The target was the nucleoside diphosphate kinase regulator from Phenylobacterium sp.

Target sequence: MTIQSKPKTAALPPVYVAEADYERLSDLARVFHTPGAELLADELARAIVVGPRKAPRDFVRLGSRVTWRDETSGRTHTAEIVGPDTADIDRDRLSVISPVGAALIGLRPGATLAWAMPDGRPRAVRVESVGAAVG

Starting minibinder: MSMSKREKIAEELIPLLHEVLFGDPMPADSPEDQEYILNQIEKTLNYIKENIKYLEPELVKYTLEKLEKVYKFIKRKMKENQ

Backbone model:
Amino acid sequence: MTIQSKPKTAALPPVYVAEADYERLSDLARVFHTPGAELLADELARAIVVGPRKAPRDFVRLGSRVTWRDETSGRTHTAEIVGPDTADIDRDRLSVISPVGAALIGLRPGATLAWAMPDGRPRAVRVESVGAAVG
Amino acid sequence: MSMSKREKIAEELIPLLHEVLFGDPMPADSPEDQEYILNQIEKTLNYIKENIKYLEPELVKYTLEKLEKVYKFIKRKMKENQ
């Protein structure tokens, strides 16, 4: 549970961000004006920034190939998490500034992040597995 | 230093395209979300058509390529539900 204890329920999952990724993610969150970029900014505000020797092995990063369950639809998806410039959902490249991409960044397998869409509908994703991008 | 008409038109295209690429409904599991994205694609195409003479050809090409990729994805998802 964070010291900033804003939730009235169970603590949010930890969000890990590699030192090497922090500035780029921060810039993306600042430059884009979408709900996903806003979510990314919120997560970065509470992120645990980790160096290469202290990082958990399996948290979602830019370049990760993630399998996740959308808890609203019950569907399972797999995609590479990428920056907006290389996003291509038809090739399973999901942008980190999309709401789902932002929600996944920094999570480990087994973690679930829930958030409210702009229209008030709840949404949640659960990370099933994290791997490196193929290639 | 005010923005030119061409610059203003290009800047107004950006949020239309971003709603298709990075909007709340993606990856569009429900028929309602699928229809929303198709409508947003149409809105973006209409904006391009109405403003074609003010838009740089490379920006139009880029935008059309991105829209086509999302369109193909959505049509594929719609066929999976039928």

All structures and effects on binding here are a prediction model's presumably sensible estimates, and none was measured.

## Candidate 1

Lys72Tyr, in the binder's third helix, was predicted to be damaging. The lysine had only grazed the target's Asp90, and the tyrosine found no stable partner. A positive charge near that acidic loop residue may have been useful even with little direct contact.

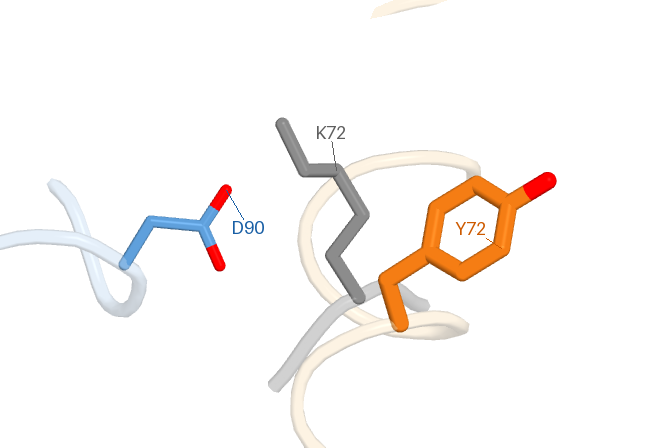
Lys72Tyr beside the target's Asp90, with the old side chain in gray, the new one in orange and target residues in blue. Here and below, any dashes link polar atoms that lie close in one sampled model; the text goes by what most predictions agree on, which may be fewer bonds.

## Candidate 2

Asp29Glu + Glu80Ile was predicted to be severely damaging, and the binder could no longer be placed reliably. In the loop between the binder's first two helices, Asp29 had hydrogen-bonded to the target's Ser73 and His77 and rested against Ser73 and Arg75, despite the like charge of the target's Asp70 nearby. Glutamate's extra carbon may have spoiled that fit. Glu80, in the third helix, had no lasting contact, but its swap could also have contributed.

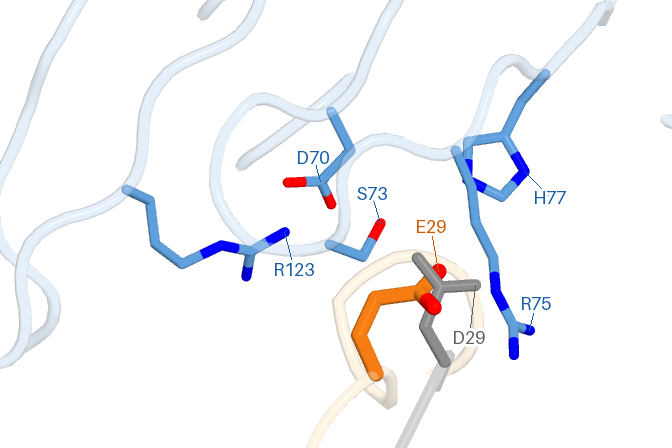
Asp29Glu with the target's Asp70, Ser73, Arg75, His77 and Arg123.

## Candidate 3

The prediction for Phe22Pro + Asp24Thr was damaging, with an uncertain binding position. Phe22, in the binder's first helix, had lain against the target's Pro84, Ser95 and Ile97. Asp24, in the following loop, had touched the target's Pro35, Met117 and Pro118 and made a backbone hydrogen bond to Arg123. Proline removes the aromatic ring and tends to disrupt helices, making it a plausible but unproven cause.

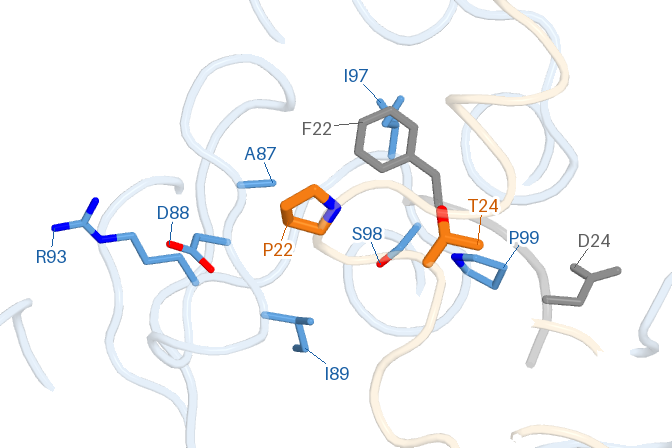
Phe22Pro + Asp24Thr laid onto the parent's pose, near the target's Ile89, Ile97, Ser98 and Pro99.

## Candidate 4

Asp24Phe + Thr63Ser was predicted to be advantageous and became the parent. Phe24 gave up the aspartate's contacts and only brushed the target's Pro99 and Met117, while position 63, in the third helix, stayed clear of the target.

The binder's loop settled differently: Pro25 now leaned on the target's Met117 and Arg123, and Pro27 gained the target's Trp68. Meanwhile, the binder's Met26 lost its backbone hydrogen bond to the target's Arg123, and its Phe73 drew away from the target's Asp90. Removing a charge from largely nonpolar surroundings may have helped, although neither swap was tried alone.

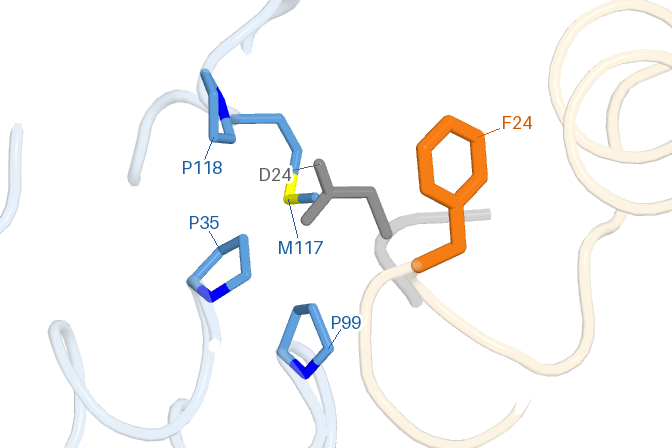
Asp24Phe among the target's Pro35, Pro99, Met117 and Pro118.

## Candidate 5

Gly23Val + Pro27Tyr, both in the binder's loop, came out as severely damaging in the prediction, which gave no dependable arrangement of the complex. Gly23 had skimmed the target's Pro35, Pro99 and Met117, and Pro27 had sat against the target's Trp68 and His77. Glycine permits unusual backbone turns and proline restrains the chain, so either swap could have changed the loop's shape as well as adding bulk.

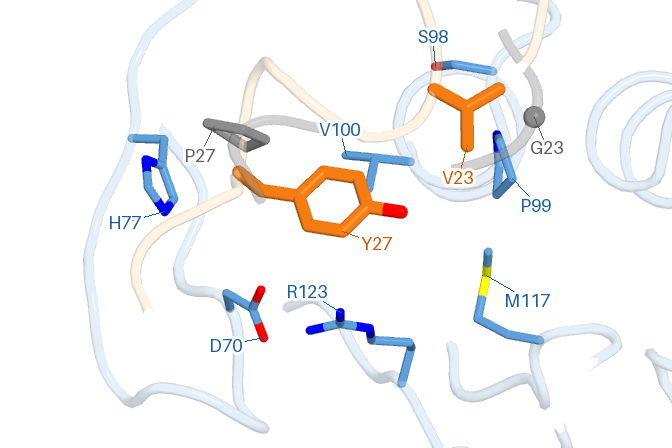
Gly23Val + Pro27Tyr with the target's His77, Pro99, Val100, Met117 and Arg123.

## Candidate 6

Asp29Gly + Asn81His was predicted to be highly damaging, leaving the docking unresolved. Glycine had no side chain to take over Asp29's hydrogen bonds to the target's Ser73 and His77. Asn81, near the end of the third helix, had hydrogen-bonded to the target's Arg75. Both lengthening and removing the side chain at 29 had now accompanied large losses, suggesting a precise fit for aspartate, though each came with a second swap.

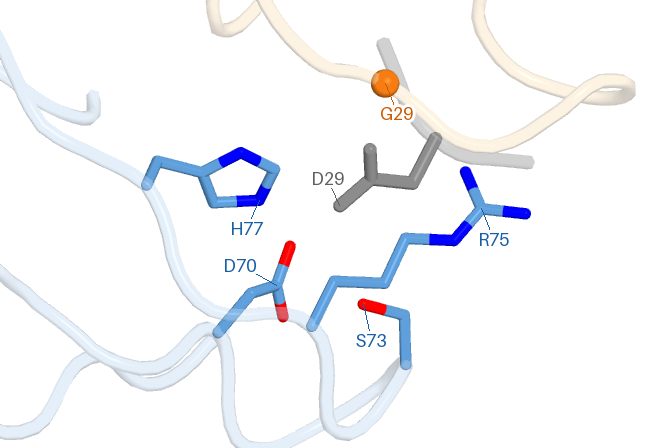
Asp29Gly beside the target's Asp70, Ser73, Arg75 and His77.

## Candidate 7

For Pro27Asn + Glu32Ile, the predicted effect was severely damaging, and no trustworthy binding geometry emerged. Asparagine put a flexible, polar residue where Pro27 had met the rings of the target's Trp68 and His77. Glu32, in the binder's second helix, had been only in fleeting contact with the target's Arg121, so the proline seemed the likelier source of the loss.

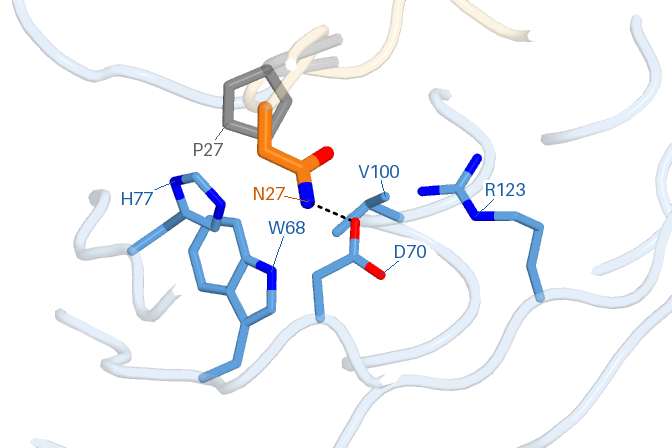
Pro27Asn with the target's Trp68, Asp70, His77, Val100 and Arg123.

## Candidate 8

Pro27Leu was predicted to be severely damaging on its own, again leaving the binder's position in doubt. Leucine kept the nonpolar character of the residue facing the target's Trp68 and His77, but that was not enough. Taken with the tyrosine and asparagine candidates, this suggested that the site needed proline's compact ring, its hold on the backbone, or both.

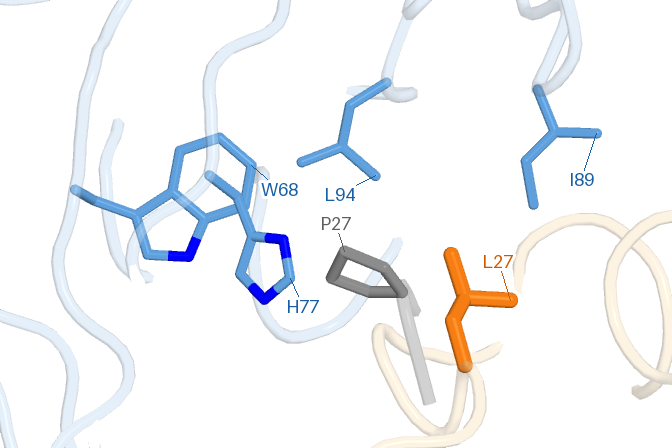
Pro27Leu laid onto the parent's pose, near the target's Trp68, His77, Ile89 and Leu94.

## Candidate 9

Glu32Asp was predicted to be damaging. The aspartate formed a salt bridge with the target's Arg121, which glutamate had scarcely reached, but the binder's Pro25 lost its contact with the target's Arg123. The new ion pair may have come at the expense of the loop's fit, and aspartate also supports a helix less well than glutamate.

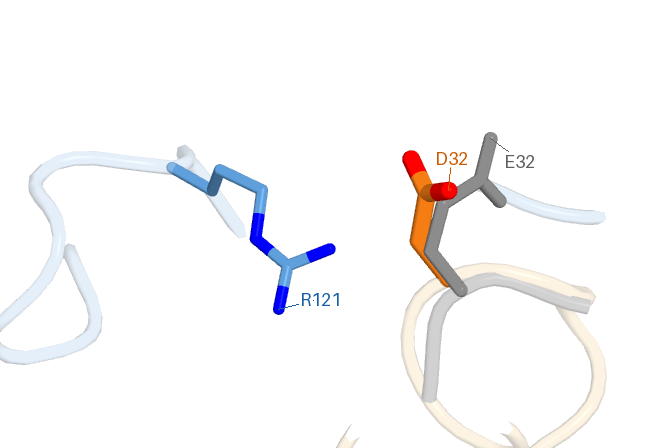
Glu32Asp beside the target's Arg121.

## Candidate 10

Tyr36Arg, in the second helix, was predicted to be advantageous and was carried forward in the new parent. Tyrosine had made no lasting contact, whereas the long, positive arginine formed a salt bridge with Asp119 in a target loop. Turning an unused position into a charge pair apparently outweighed the loss of contact between the binder's Pro25 and the target's Met117.

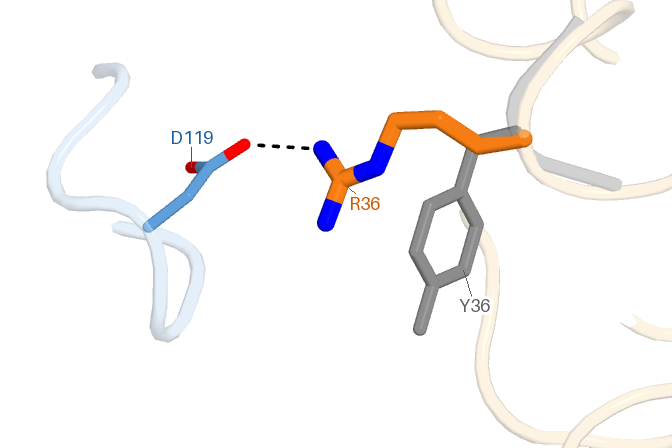
Tyr36Arg beside the target's Asp119.

## Candidate 11

The model predicted Pro25Glu to be highly damaging. Proline had rested on the target's Arg123, and glutamate instead made a salt bridge with the target's Arg121. As with Glu32Asp, pairing with that arginine did not make up for what was lost, here probably the proline's close fit and its stiffening of the binder's loop.

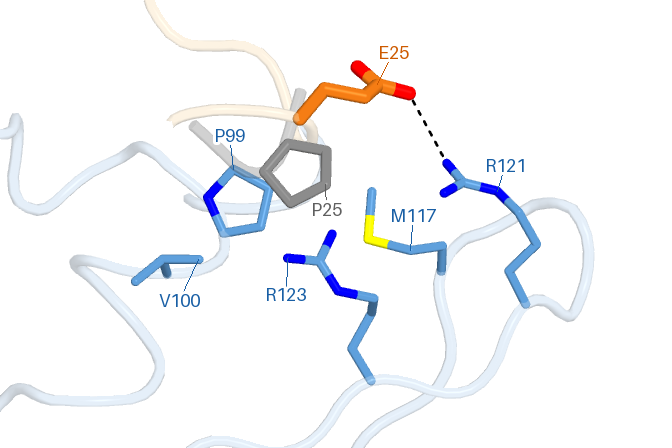
Pro25Glu with the target's Pro99, Val100, Met117, Arg121 and Arg123.

## Candidate 12

His18Trp + Glu32Lys was predicted to be tolerated, with no clear gain, so the parent stayed. In the first helix, tryptophan lay against the target's Phe32 as histidine had, which suggested that either ring could serve. The binder's Lys32 brought a like charge close to the target's Arg121. Any repulsion was apparently small or offset by the other swap.

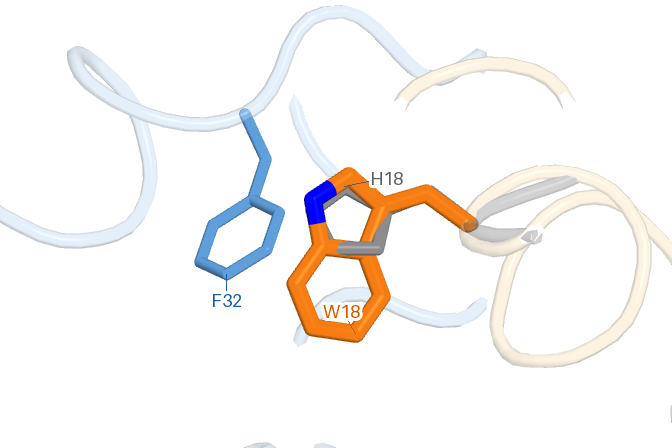
His18Trp against the target's Phe32.

## Candidate 13

Arg76Tyr + Lys77Tyr, in the third helix, was predicted to be severely damaging. Arg76 had formed a salt bridge with the target's Asp90, and tyrosine offered nothing in its place. The binder's Tyr77 removed a like charge near the target's Arg75 but made only slight contact with the target's His77. The binder's Pro25 also shifted from the target's Arg123 to Met117. The lost salt bridge was the most plausible cause, though it was not isolated.

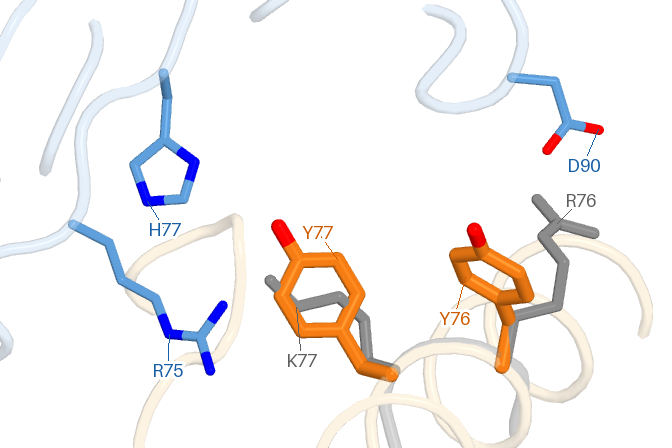
Arg76Tyr + Lys77Tyr with the target's Arg75, His77 and Asp90.

## Candidate 14

Ser30Leu + Asn81Gln was advantageous in the prediction, and both swaps passed into the parent. Neither old residue had held a stable contact in the preceding parent. Leu30 extended the binder loop's footprint onto the target's Thr72 and Ser73, while Gln81 just reached the target's Arg75. The binder's Lys69 also gained a salt bridge with the target's Asp90. The added leucine surface and that ion pair could both have helped, and the two swaps' shares remained unknown.

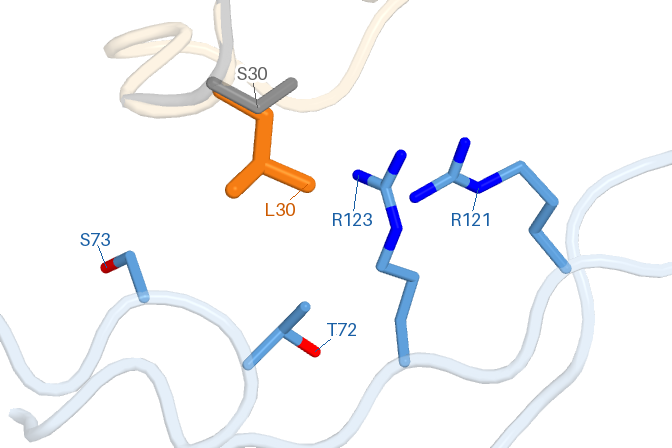
Ser30Leu with the target's Thr72, Ser73, Arg121 and Arg123.

## Candidate 15

Glu19Ile + Glu32Ala was predicted to be tolerated, but it did not replace the parent. Glu19, in the first helix, had grazed the target's Pro35, and the binder's Glu32 had by now settled against the target's Arg121 in a salt bridge. Neither replacement kept these contacts. The unchanged outcome suggested that the bridge to Arg121 added little.

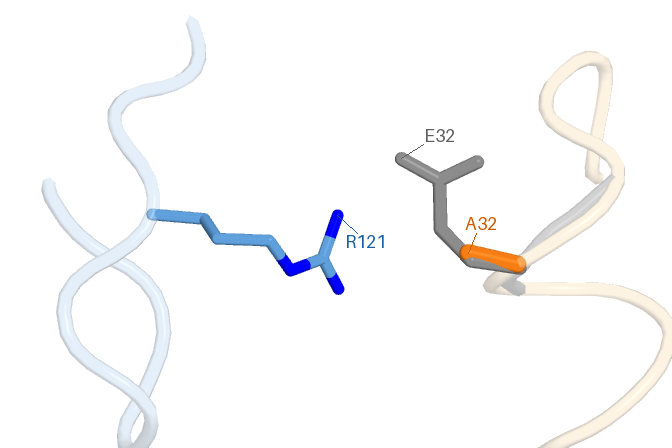
Glu32Ala beside the target's Arg121.

## Candidate 16

A large damaging effect was predicted for Phe22Ile + Phe73Ala. The binder's Phe22 had spanned the target's Phe32, Pro84, Ser95 and Ile97. Isoleucine kept Phe32 and Ile97 and picked up Thr34, but no longer reached Pro84 or Ser95. In the third helix, Ala73 still touched the target's Ile89, though with a much smaller side chain. The binder's Met26 came away from the target's Ile89, and its Lys69 no longer lay snugly on the target's Asp88. Shrinking both aromatic residues probably loosened the interface's nonpolar center.

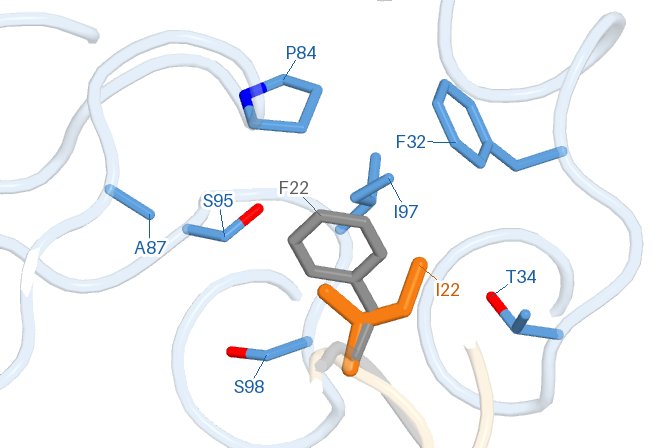
Phe22Ile among the target's Phe32, Thr34, Pro84, Ser95 and Ile97.

## Candidate 17

Lys69Asn + Gln81Arg was predicted to be neutral, and the parent was kept. The binder's Lys69 had lain against the target's Asp88 and formed salt bridges with both Asp88 and Asp90, whereas asparagine made a hydrogen bond to Asp88. Arg81 lost the glutamine's faint contact with the target's Arg75. A neutral hydrogen-bonding side chain seemed sufficient at 69, perhaps because the binder's Arg76 was still available to pair with Asp90.

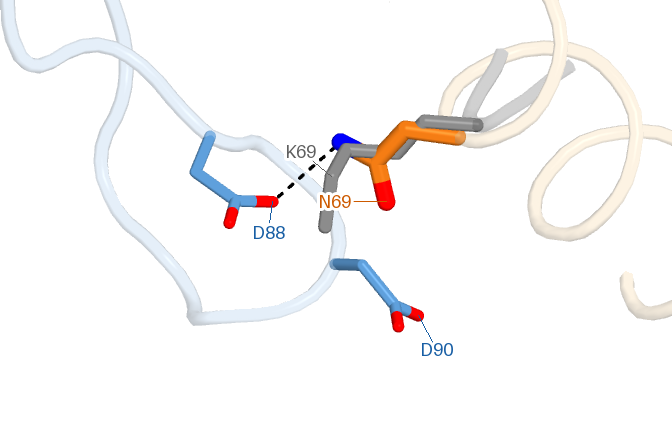
Lys69Asn beside the target's Asp88 and Asp90.

## Candidate 18

Glu19Ser + Phe22Ser was predicted to be damaging. Ser19 lost the light touch on the target's Pro35, and Ser22 retained only the target's Ile97 from the phenylalanine's patch. The binder's Pro27 gained contact with the target's Ile89, while its Lys69 lost the salt bridge to the target's Asp90. Since Glu19 had already been replaced in a tolerated candidate, the missing aromatic ring was the likelier cause.

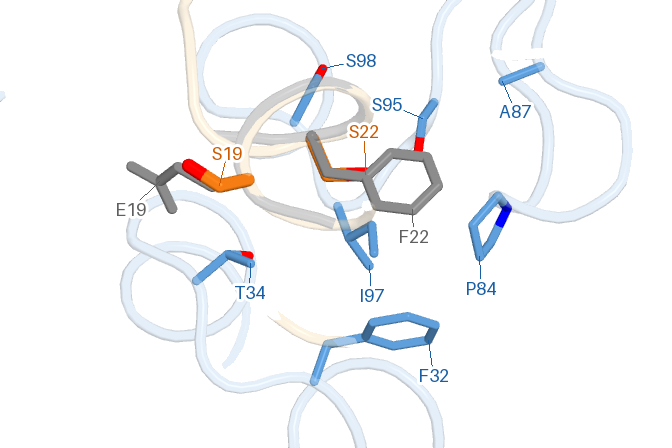
Glu19Ser + Phe22Ser with the target's Phe32, Thr34, Pro84, Ser95 and Ile97.

## What the predictions favored

The best design was candidate 14, carrying Asp24Phe + Ser30Leu + Tyr36Arg + Thr63Ser + Asn81Gln. It was predicted to be far better than the starting binder, with a confidently modelled interface.

Final sequence: MSMSKREKIAEELIPLLHEVLFGFPMPADLPEDQERILNQIEKTLNYIKENIKYLEPELVKYSLEKLEKVYKFIKRKMKEQQ

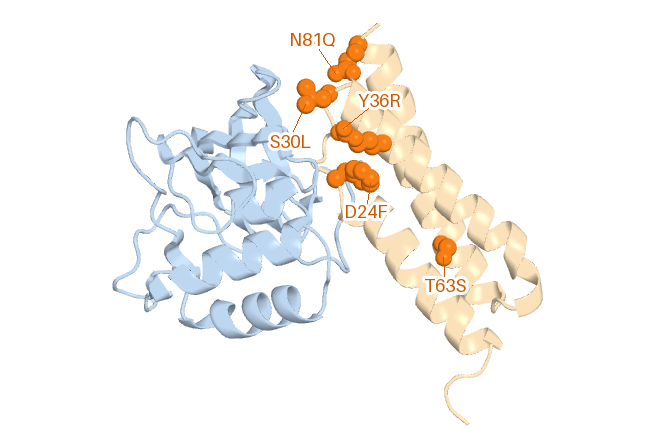
The final complex, with the target in pale blue, the binder in pale orange and side chains that differ from the start as orange spheres.

The predictions favored a firmly shaped binder loop, with Pro25 on the target's Met117 and Pro27 on its Trp68 and His77. Replacing either proline alone was severely damaging. On evidence from paired swaps, they also favored Asp29 hydrogen-bonding to the target's Ser73 and His77, Leu30 covering its Thr72 and Ser73, and phenylalanine at 24.

In the helices, the predictions favored large aromatic side chains: Phe22 against the target's Phe32, Pro84, Ser95 and Ile97, and probably Phe73 beside Met26 on the target's Ile89. Positive residues suited the target's acidic loops, with the binder's Arg36 pairing with Asp119, its Arg76 with Asp90, and its Lys72 nearby. Binder positions 18, 19, 69 and 81 appeared more forgiving, and position 32 accepted lysine or alanine in paired swaps.

The changes to avoid, as modelled, were replacing the loop prolines or Asp29, shrinking the central aromatic residues, and trading the positive residues at 72 and 76 for tyrosine. A new salt bridge to the target's Arg121 was not favored when it came at the cost of the loop's contacts.